A methionine on a loop offers its flexible, greasy side chain to any binder approaching this site on the target, an anti-sigma factor antagonist from Kibdelosporangium. The site also has other hydrophobic residues, along with acidic side chains and arginines.

Target sequence: MSIVSEGDGTSASKAATGTERSTSVLSFQGEVDMVSGEHFATHLHAALTTGVELLVIDMLRVDFLGSAGLAALVRFHTEAARRGIDVRLVCGRAARRTIELTGLADRFTPADTLSAALGPGRAQDPPHSAQ

Starting design, a minibinder of 74 residues: MTEEEERLFRRLVRKYRRLSRSELEEDLRLYERDRRRAIRYIAEKGSASDDEEAEMILNSIHIRALKEILEERR

Predicted structure:
């Protein structure tokens, strides 16, 4: 598992759409497993301290999301909710399958593409008073 | 297995039945690889944390569920 990129999604969204929410995108690739799980968790939680309104976790290139990765996402999502930070996941086939199989899809509501997670190109309100 | 682990096992079996044979085989390979790497990693550290022990148990439940479905389909 490696970090593909860590970046400000606000500029990409603004360039395409004029979206107003401050946004960060954290992208992973490879396998999130018991060996890499702690490293995965560390990066997730560090992203919560950046002061953004929307945090997009891009797992499109994650080939395996194991039990350690799922546990990290659950703890991370709980903490993000406590801080009022909106979290969206972008999942490829492998990560989506794990989330759906374990019954957590309703909690995470993963998107299929980064573009979908960042928004359709119009100004967006925070989802349901998520602040 | 605890009662919670047994409930998870039964849920996984129900969900895995929805997958194709090739998807089940791929997932089994990936979970078994994770287990092998984790065993090596824990051995190199000298001990497993409580979280790592729990994650090993969860991994084993996935493997057991995948194997049960693949065996049923032979």
């Amino acid at each position: 598992m490696s970090i593909v990129s860590e970046g400000d999604g606000t500029s990409a969204s603004k360039a395409a759409t004029g979206t107003e929410r401050s946004t960060s995108v954290l992208s992973f690739q490879g396998e999130v497993d018991m060996v890499s799980g702690e490293h995965f968790a560390t990066h997730l939680h560090a992203a919560l301290t950046t002061g953004v309104e929307l945090l997009v976790i891009d797992m499109l290139r994650v080939d395996f999301l194991g039990s350690a990765g799922l546990a990290a996402l659950v703890r991370f999502h709980t903490e993000a909710a406590r801080r009022g930070i909106d979290v969206r996941l972008v999942c490829g086939r492998a990560a989506r399958r794990t989330i759906e199989l374990t019954g957590l899809a309703d909690r995470f509501t993963p998107a299929d593409t980064l573009s979908a997670a960042l928004g359709p190109g119009r100004a967006q309100d925070p989802p349901h008073s998520a602040q | 297995m605890t009662e919670e682990e047994e409930r998870l096992f039964r849920r996984l079996v129900r969900k895995y039945r929805r997958l194709s044979r090739s998807e089940l085989e791929e997932d089994l390979r990936l979970y078994e690889r994770d287990r092998r790497r984790a065993i090596r990693y824990i051995a190199e550290k000298g001990s497993a944390s409580d979280d790592e022990e729990a994650e090993m148990i969860l991994n084993s439940i996935h493997i057991r569920a995948l194997k049960e479905i693949l065996e049923e389909r032979r």

At the start, the binder's first helix rests on target Leu101. Its second helix covers target Phe64, Met34 and Val35 and makes salt bridges with partners including target Arg93 and Arg97. Its third helix meets target Met34, Ser67, Ala68 and Arg75.

All structures and effects here are computed, and none is confirmed by experiment. Each variant is made from, and compared with, the baseline, meaning the best design so far.

In what direction, if any, would A38G move binding to the target?

Prediction: Upward. In the binder's second helix, Ala38 lies against target Met34, whereas glycine hardly reaches it. Binder Tyr31 gains contact with target Gly66, and binder Arg37 loses its salt bridge to target Asp33. Removing the methyl group may let the helix settle differently against the target's loops. A38G enters the baseline.

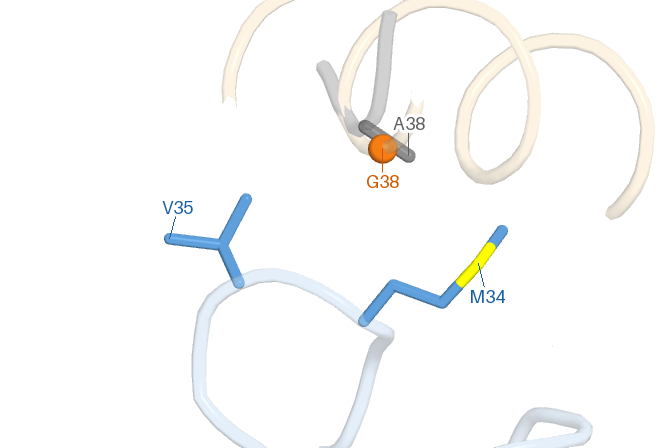
A38G beside target Met34 and Val35, with the old side chain in gray, the new in orange and target residues in blue. Only one of the repeated predictions is pictured each time, with dashes for its possible hydrogen bonds; the text follows the consensus of the predictions, so the two can differ.

Should I expect R11F with D27L to leave binding intact, or change it?

Prediction: Change it, much for the worse. The first helix gives up a faint contact between its Arg11 and target Thr102. In the second, Asp27 pairs with target Arg97, but the uncharged leucine lies against target Leu101 instead. The binder shifts, and its Lys15 and Tyr16 lose their packing on that same residue. Neither replacement can be blamed alone, and both are dropped.

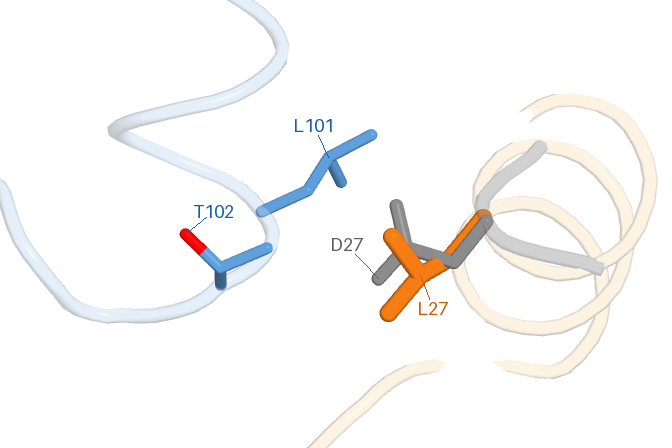
D27L near target Leu101 and Thr102, with the old binder laid onto the new pose.

What effect do R11T and Y31R together have on the binder's affinity for the target?

Prediction: Affinity increases. Binder Arg31 keeps the tyrosine's contact with target Phe64 and trades one with target Gly66 for a hydrogen bond to target Ser67. Its long stem and polar tip plausibly suit this mixed surface. Binder Thr11 has no lasting contact where arginine grazed target Thr102. The credit cannot be divided, and both join the baseline.

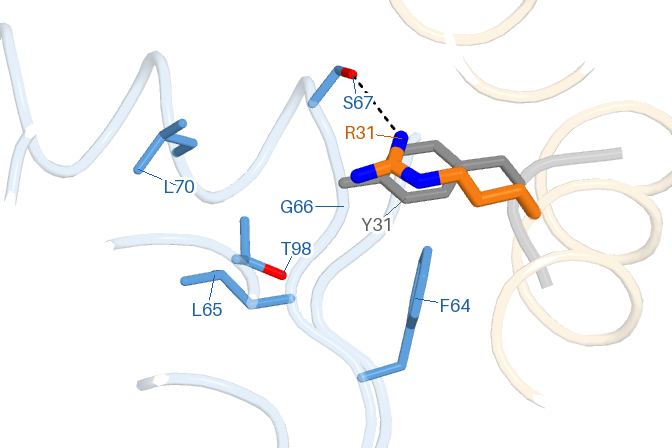
Y31R among target Phe64, Gly66, Ser67 and their neighbours.

Does D27W leave binding intact?

Prediction: No, it impairs binding severely. Binder Asp27 lies against target Arg97 and complements its charge. With tryptophan the binder cannot be placed reliably, so the new contacts are unknown. The large ring system may simply not fit. The baseline keeps aspartate.

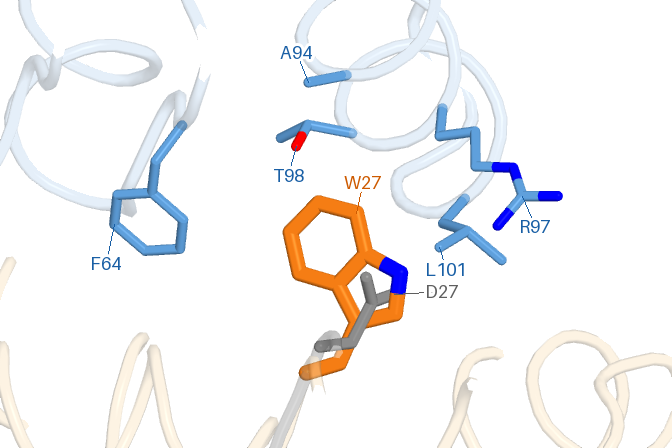
D27W with target Phe64, Arg97, Thr98 and Leu101.

In what direction, if any, would G38P with E52M move binding?

Prediction: Sharply downward. In the baseline, binder Gly38 grazes target Met34, and Glu52 in the third helix rests on it. The variant has no dependable bound arrangement. Proline tends to disrupt helices, which makes it the natural suspect, though this pair alone cannot show that. Neither is kept.

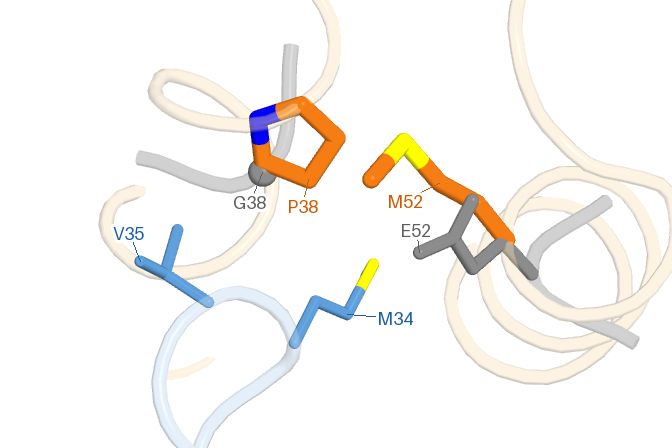
G38P and E52M around target Met34 and Val35.

Should I expect N59D to preserve binding, or change it?

Prediction: Change it, greatly for the worse. Asn59, in the binder's third helix, only brushes target Ser67. Aspartate hydrogen-bonds to both the side chain and backbone of that serine, but binder Arg31 loses its own bond there, and binder Glu55 leaves target Ala71. Partly burying a charge may cost more than the new bonds repay. Asparagine stays.

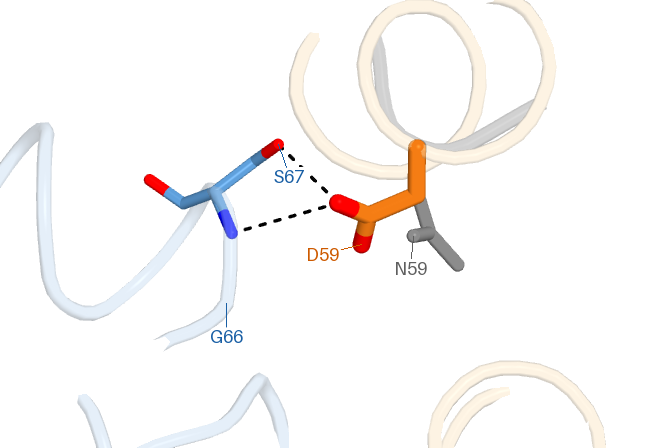
N59D next to target Gly66 and Ser67.

How do L19A and M56P together affect affinity?

Prediction: Affinity decreases steeply. Leu19, in a binder loop, leans on target Arg97, which alanine scarcely reaches. Binder Pro56 still contacts target Met34, as the methionine did, but binder Arg37 and Glu55 slip off target Val35 and Ser67, respectively. Proline may distort the third helix, although the smaller loop residue could also matter. The baseline is unchanged.

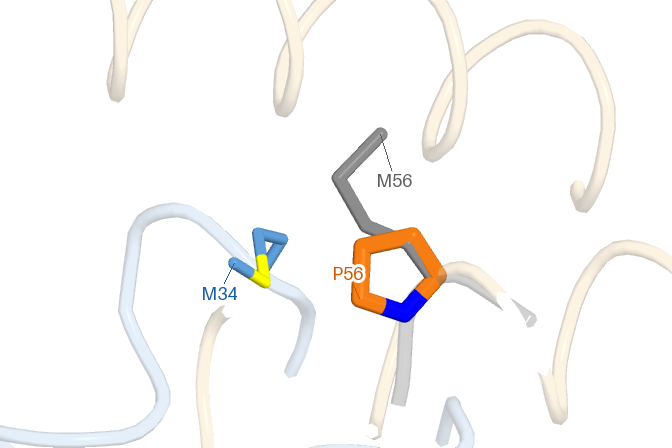
M56P beside target Met34.

Does Y16F with G38V leave binding intact?

Prediction: No, it badly impairs binding. Binder Tyr16, which sits on target Leu101, loses its hydroxyl, while binder Gly38 gains a branched side chain near target Met34. No trustworthy placement emerges. Crowding at position 38 would fit the results with alanine and proline, but the two replacements are not separated here. Both are discarded.

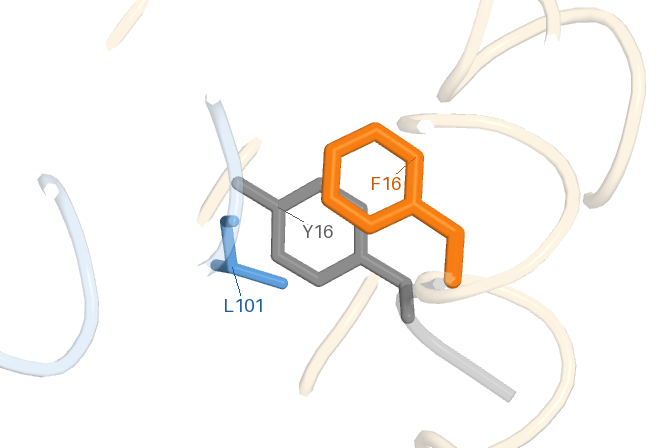
Y16F beside target Leu101.

In what direction, if any, would E52M alone move binding?

Prediction: No direction; it stays about where it is. Either side chain at binder position 52 rests on target Met34, so the charge seems dispensable. This points to G38P as the cause of the earlier loss in which E52M took part. The baseline retains glutamate.

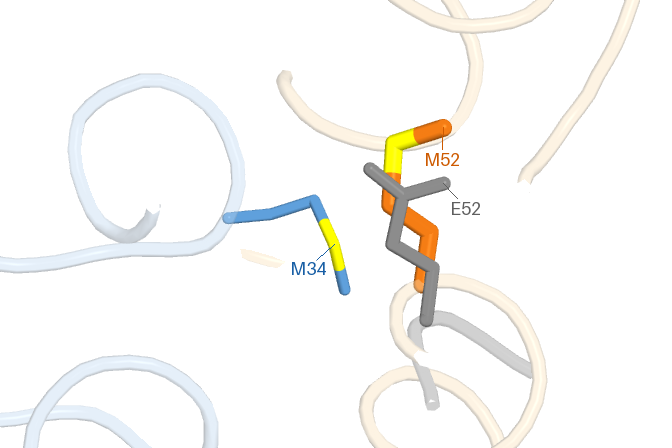
E52M next to target Met34.

Should I expect R37H to leave binding intact, or change it?

Prediction: Leave it intact. Arg37, in the binder's second helix, forms a salt bridge with target Asp33 and lies against target Val35. The shorter histidine loses the bridge and only skims the valine, suggesting that these contacts add little. It is not adopted.

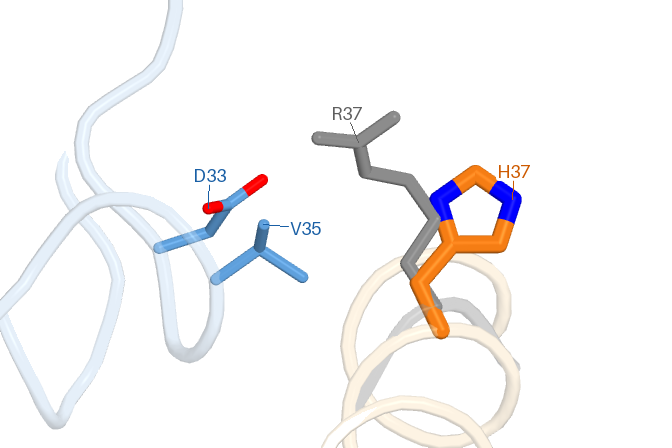
R37H with target Asp33 and Val35.

What does D27Y do to the binder's affinity?

Prediction: Affinity decreases greatly. Binder Asp27 pairs with target Arg97, and tyrosine in its place leaves the binder without a reliable position. Leucine, tryptophan and tyrosine are all larger and uncharged, and all appear in much poorer variants, so a small polar residue seems preferred. Aspartate remains.

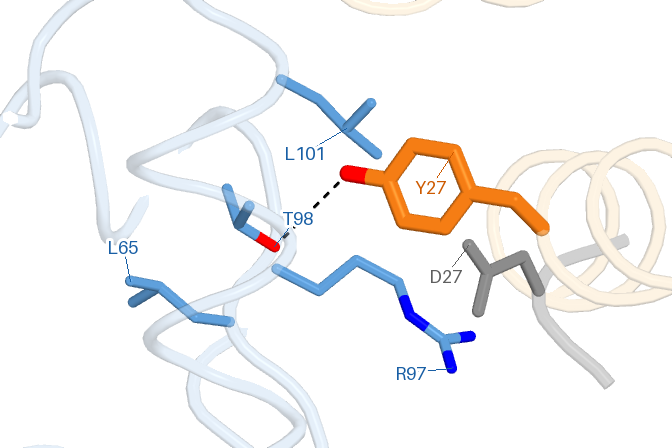
D27Y among target Leu65, Arg97, Thr98 and Leu101.

Does I39T leave binding intact?

Prediction: Yes, essentially untouched. Neither isoleucine nor threonine at this position in the binder's second helix makes lasting contact with the target, which probably explains the tolerance. The baseline stands.

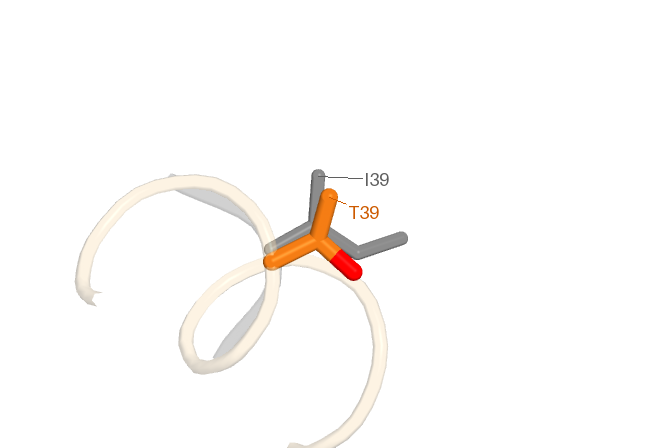
I39T, with no target residue close enough to be drawn.

Which way, if any, would R31N move binding?

Prediction: Neither way; it stays put. Binder Asn31 keeps the arginine's contact with target Phe64 but lacks its hydrogen bond to target Ser67. That bond therefore looks optional, and is a doubtful explanation for the gain from R11T with Y31R. Arginine is retained.

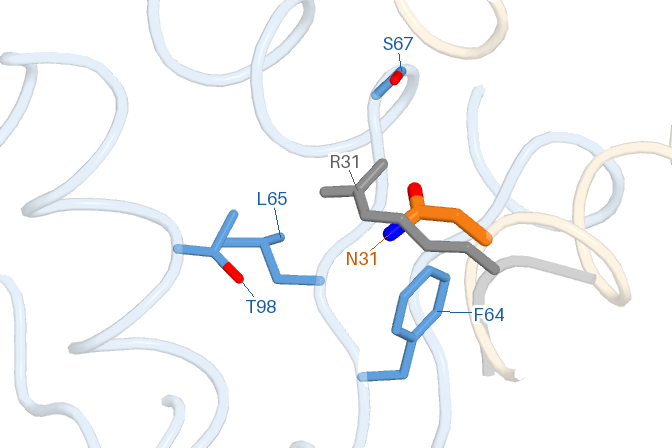
R31N near target Phe64, Leu65, Ser67 and Thr98.

Should I expect D51S with E55G to leave binding as it is, or change it?

Prediction: Change it, for the worse. Both acidic residues of the binder's third helix form salt bridges with target Arg75, and Glu55 also lies across target Ser67, Ala68 and Ala71. The new serine makes no lasting contact, and the glycine only grazes target Met34 and Ser67. Lost charge pairing, lost packing and a more flexible helix could each contribute. Neither replacement is kept.

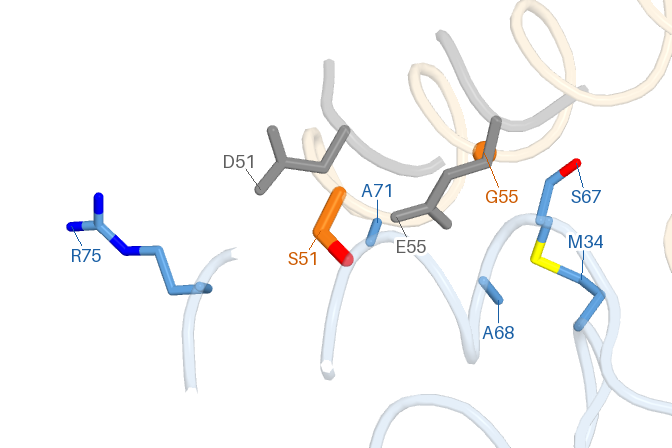
E55G and D51S with target Met34, Ser67, Ala68, Ala71 and Arg75.

What is the effect of E23Y on affinity?

Prediction: No discernible effect. Glu23, in the binder's second helix, both lies along target Arg97 and pairs with its charge. Tyrosine keeps only the packing, perhaps enough beside arginine's flat tip. Binder Asp27 loses its bridge to that arginine too, hinting that its own replacements suffer from more than a missing salt bridge. The baseline stays as it is.

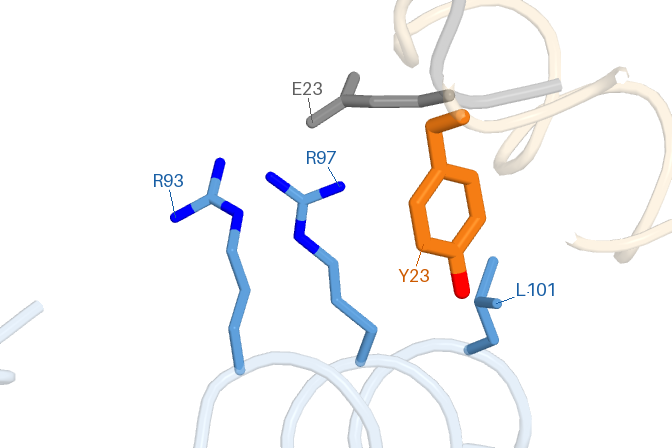
E23Y near target Arg93, Arg97 and Leu101.

Does K15N leave binding intact?

Prediction: Yes, and it improves it. Lys15, in the binder's first helix, simply rests on target Leu101. Asparagine keeps that contact and adds hydrogen bonds to the backbone of target Glu100 and Leu101, near the end of a helix, where its short amide may satisfy exposed carbonyl groups. Binder Leu8 and Leu12 also settle onto target Thr102, while binder Asp27 parts from target Arg97. K15N joins the baseline.

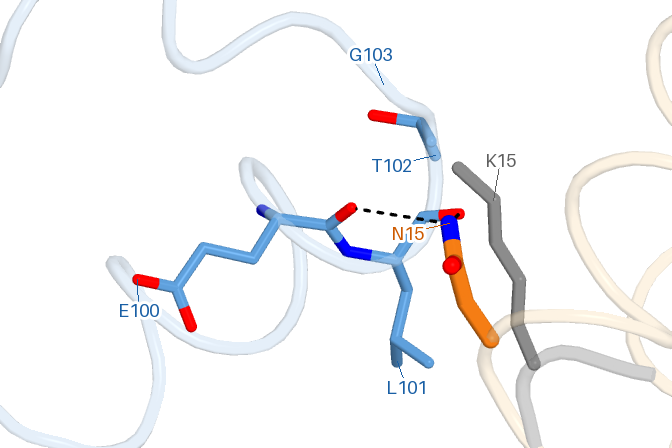
K15N beside target Glu100, Leu101, Thr102 and Gly103.

In what direction, if any, would E23Y with L58Y move binding?

Prediction: No direction; it holds roughly steady. Binder Tyr23 gives up the glutamate's salt bridges to target Arg93 and Arg97 but lies against target Arg97 and Leu101, possibly an even trade. Position 58, in the binder's third helix, hardly reaches target Ser67 with either side chain. Neither is carried forward.

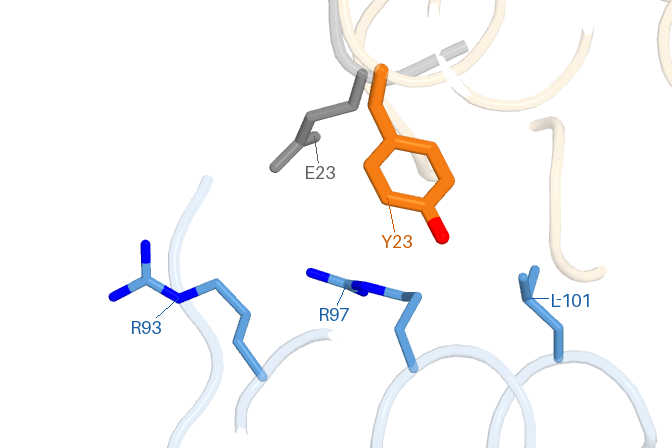
E23Y with target Arg93, Arg97 and Leu101.

Should I expect E23M to leave binding intact, or change it?

Prediction: Leave it intact. Binder Met23 loses the salt bridges to target Arg93 and Arg97 and only brushes the latter. With no new contact to compensate, this position appears to contribute little, perhaps because water competes well for these charges. Glutamate stays.

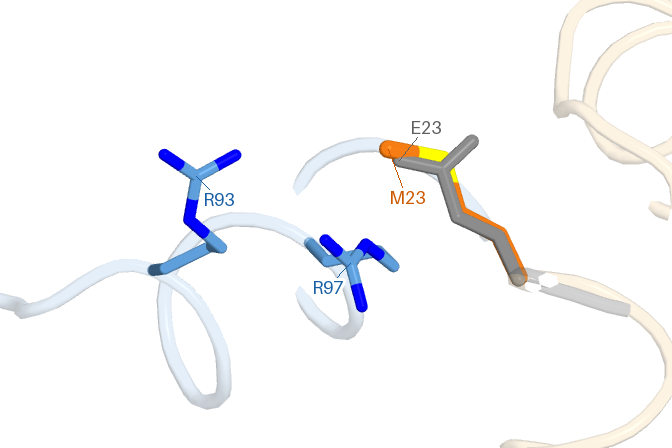
E23M near target Arg93 and Arg97.

How does T11I with D51E affect the binder's affinity?

Prediction: There is no discernible effect. Binder Ile11 touches target Thr102, as threonine does in this baseline. Binder Glu51 still lies against target Arg75 but lacks the aspartate's salt bridge, suggesting that this particular pairing can be spared. Neither replacement is adopted.

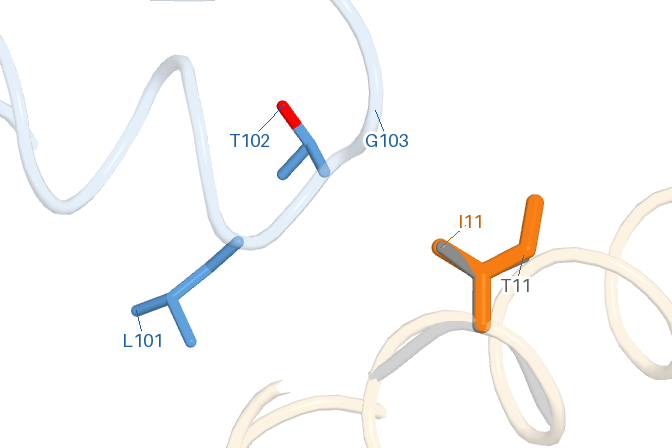
T11I beside target Leu101, Thr102 and Gly103.

The best design overall carries R11T, K15N, Y31R and A38G. It is predicted to bind far better than the starting design, and its interface is modelled with confidence.

Final sequence: MTEEEERLFRTLVRNYRRLSRSELEEDLRLRERDRRRGIRYIAEKGSASDDEEAEMILNSIHIRALKEILEERR

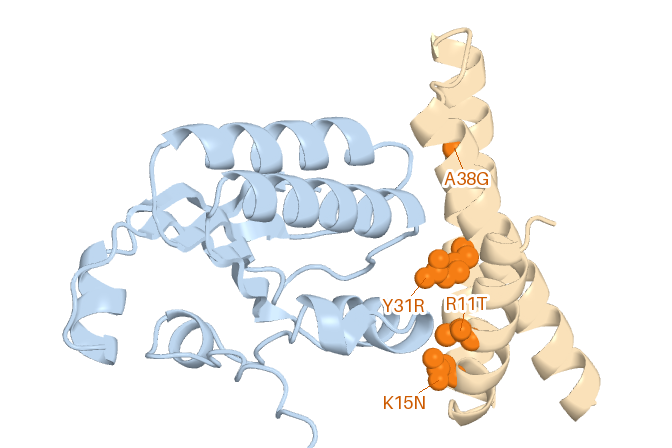
The whole final complex, with the target in pale blue, the binder in pale orange and the side chains that differ from the start as orange spheres.

The predictions favor a binder that engages this target with all three helices. On the first, they favor a short amide at position 15 to hydrogen-bond with the backbone of target Glu100 and Leu101, while binder Leu8, Thr11, Leu12 and Tyr16 cover target Leu101 and Thr102.

On the second helix, they favor glycine at position 38, apparently leaving room for target Met34, which is met by binder Tyr41 and by Glu52 and Met56 from the third helix. Binder Asp34 hydrogen-bonds to that target methionine's backbone and joins binder Leu30 and Arg31 against target Phe64, with asparagine serving about as well at 31. Binder position 27 does best with the small, polar aspartate, even though its salt bridge is absent from the final model. On the third helix, the predictions favor keeping the acidic pair at 51 and 55 facing target Arg75, and neutral asparagine at 59 beside target Ser67.

Binder positions 23, 37, 39 and 52 tolerate the single replacements tried, so a salt bridge in a model need not be an important one. The predictions disfavor bulky hydrophobic residues at binder position 27, a negative charge at 59, and trimming 51 and 55 together. On the less direct evidence of paired replacements, they also disfavor valine at 38 and proline in the helices at 38 or 56.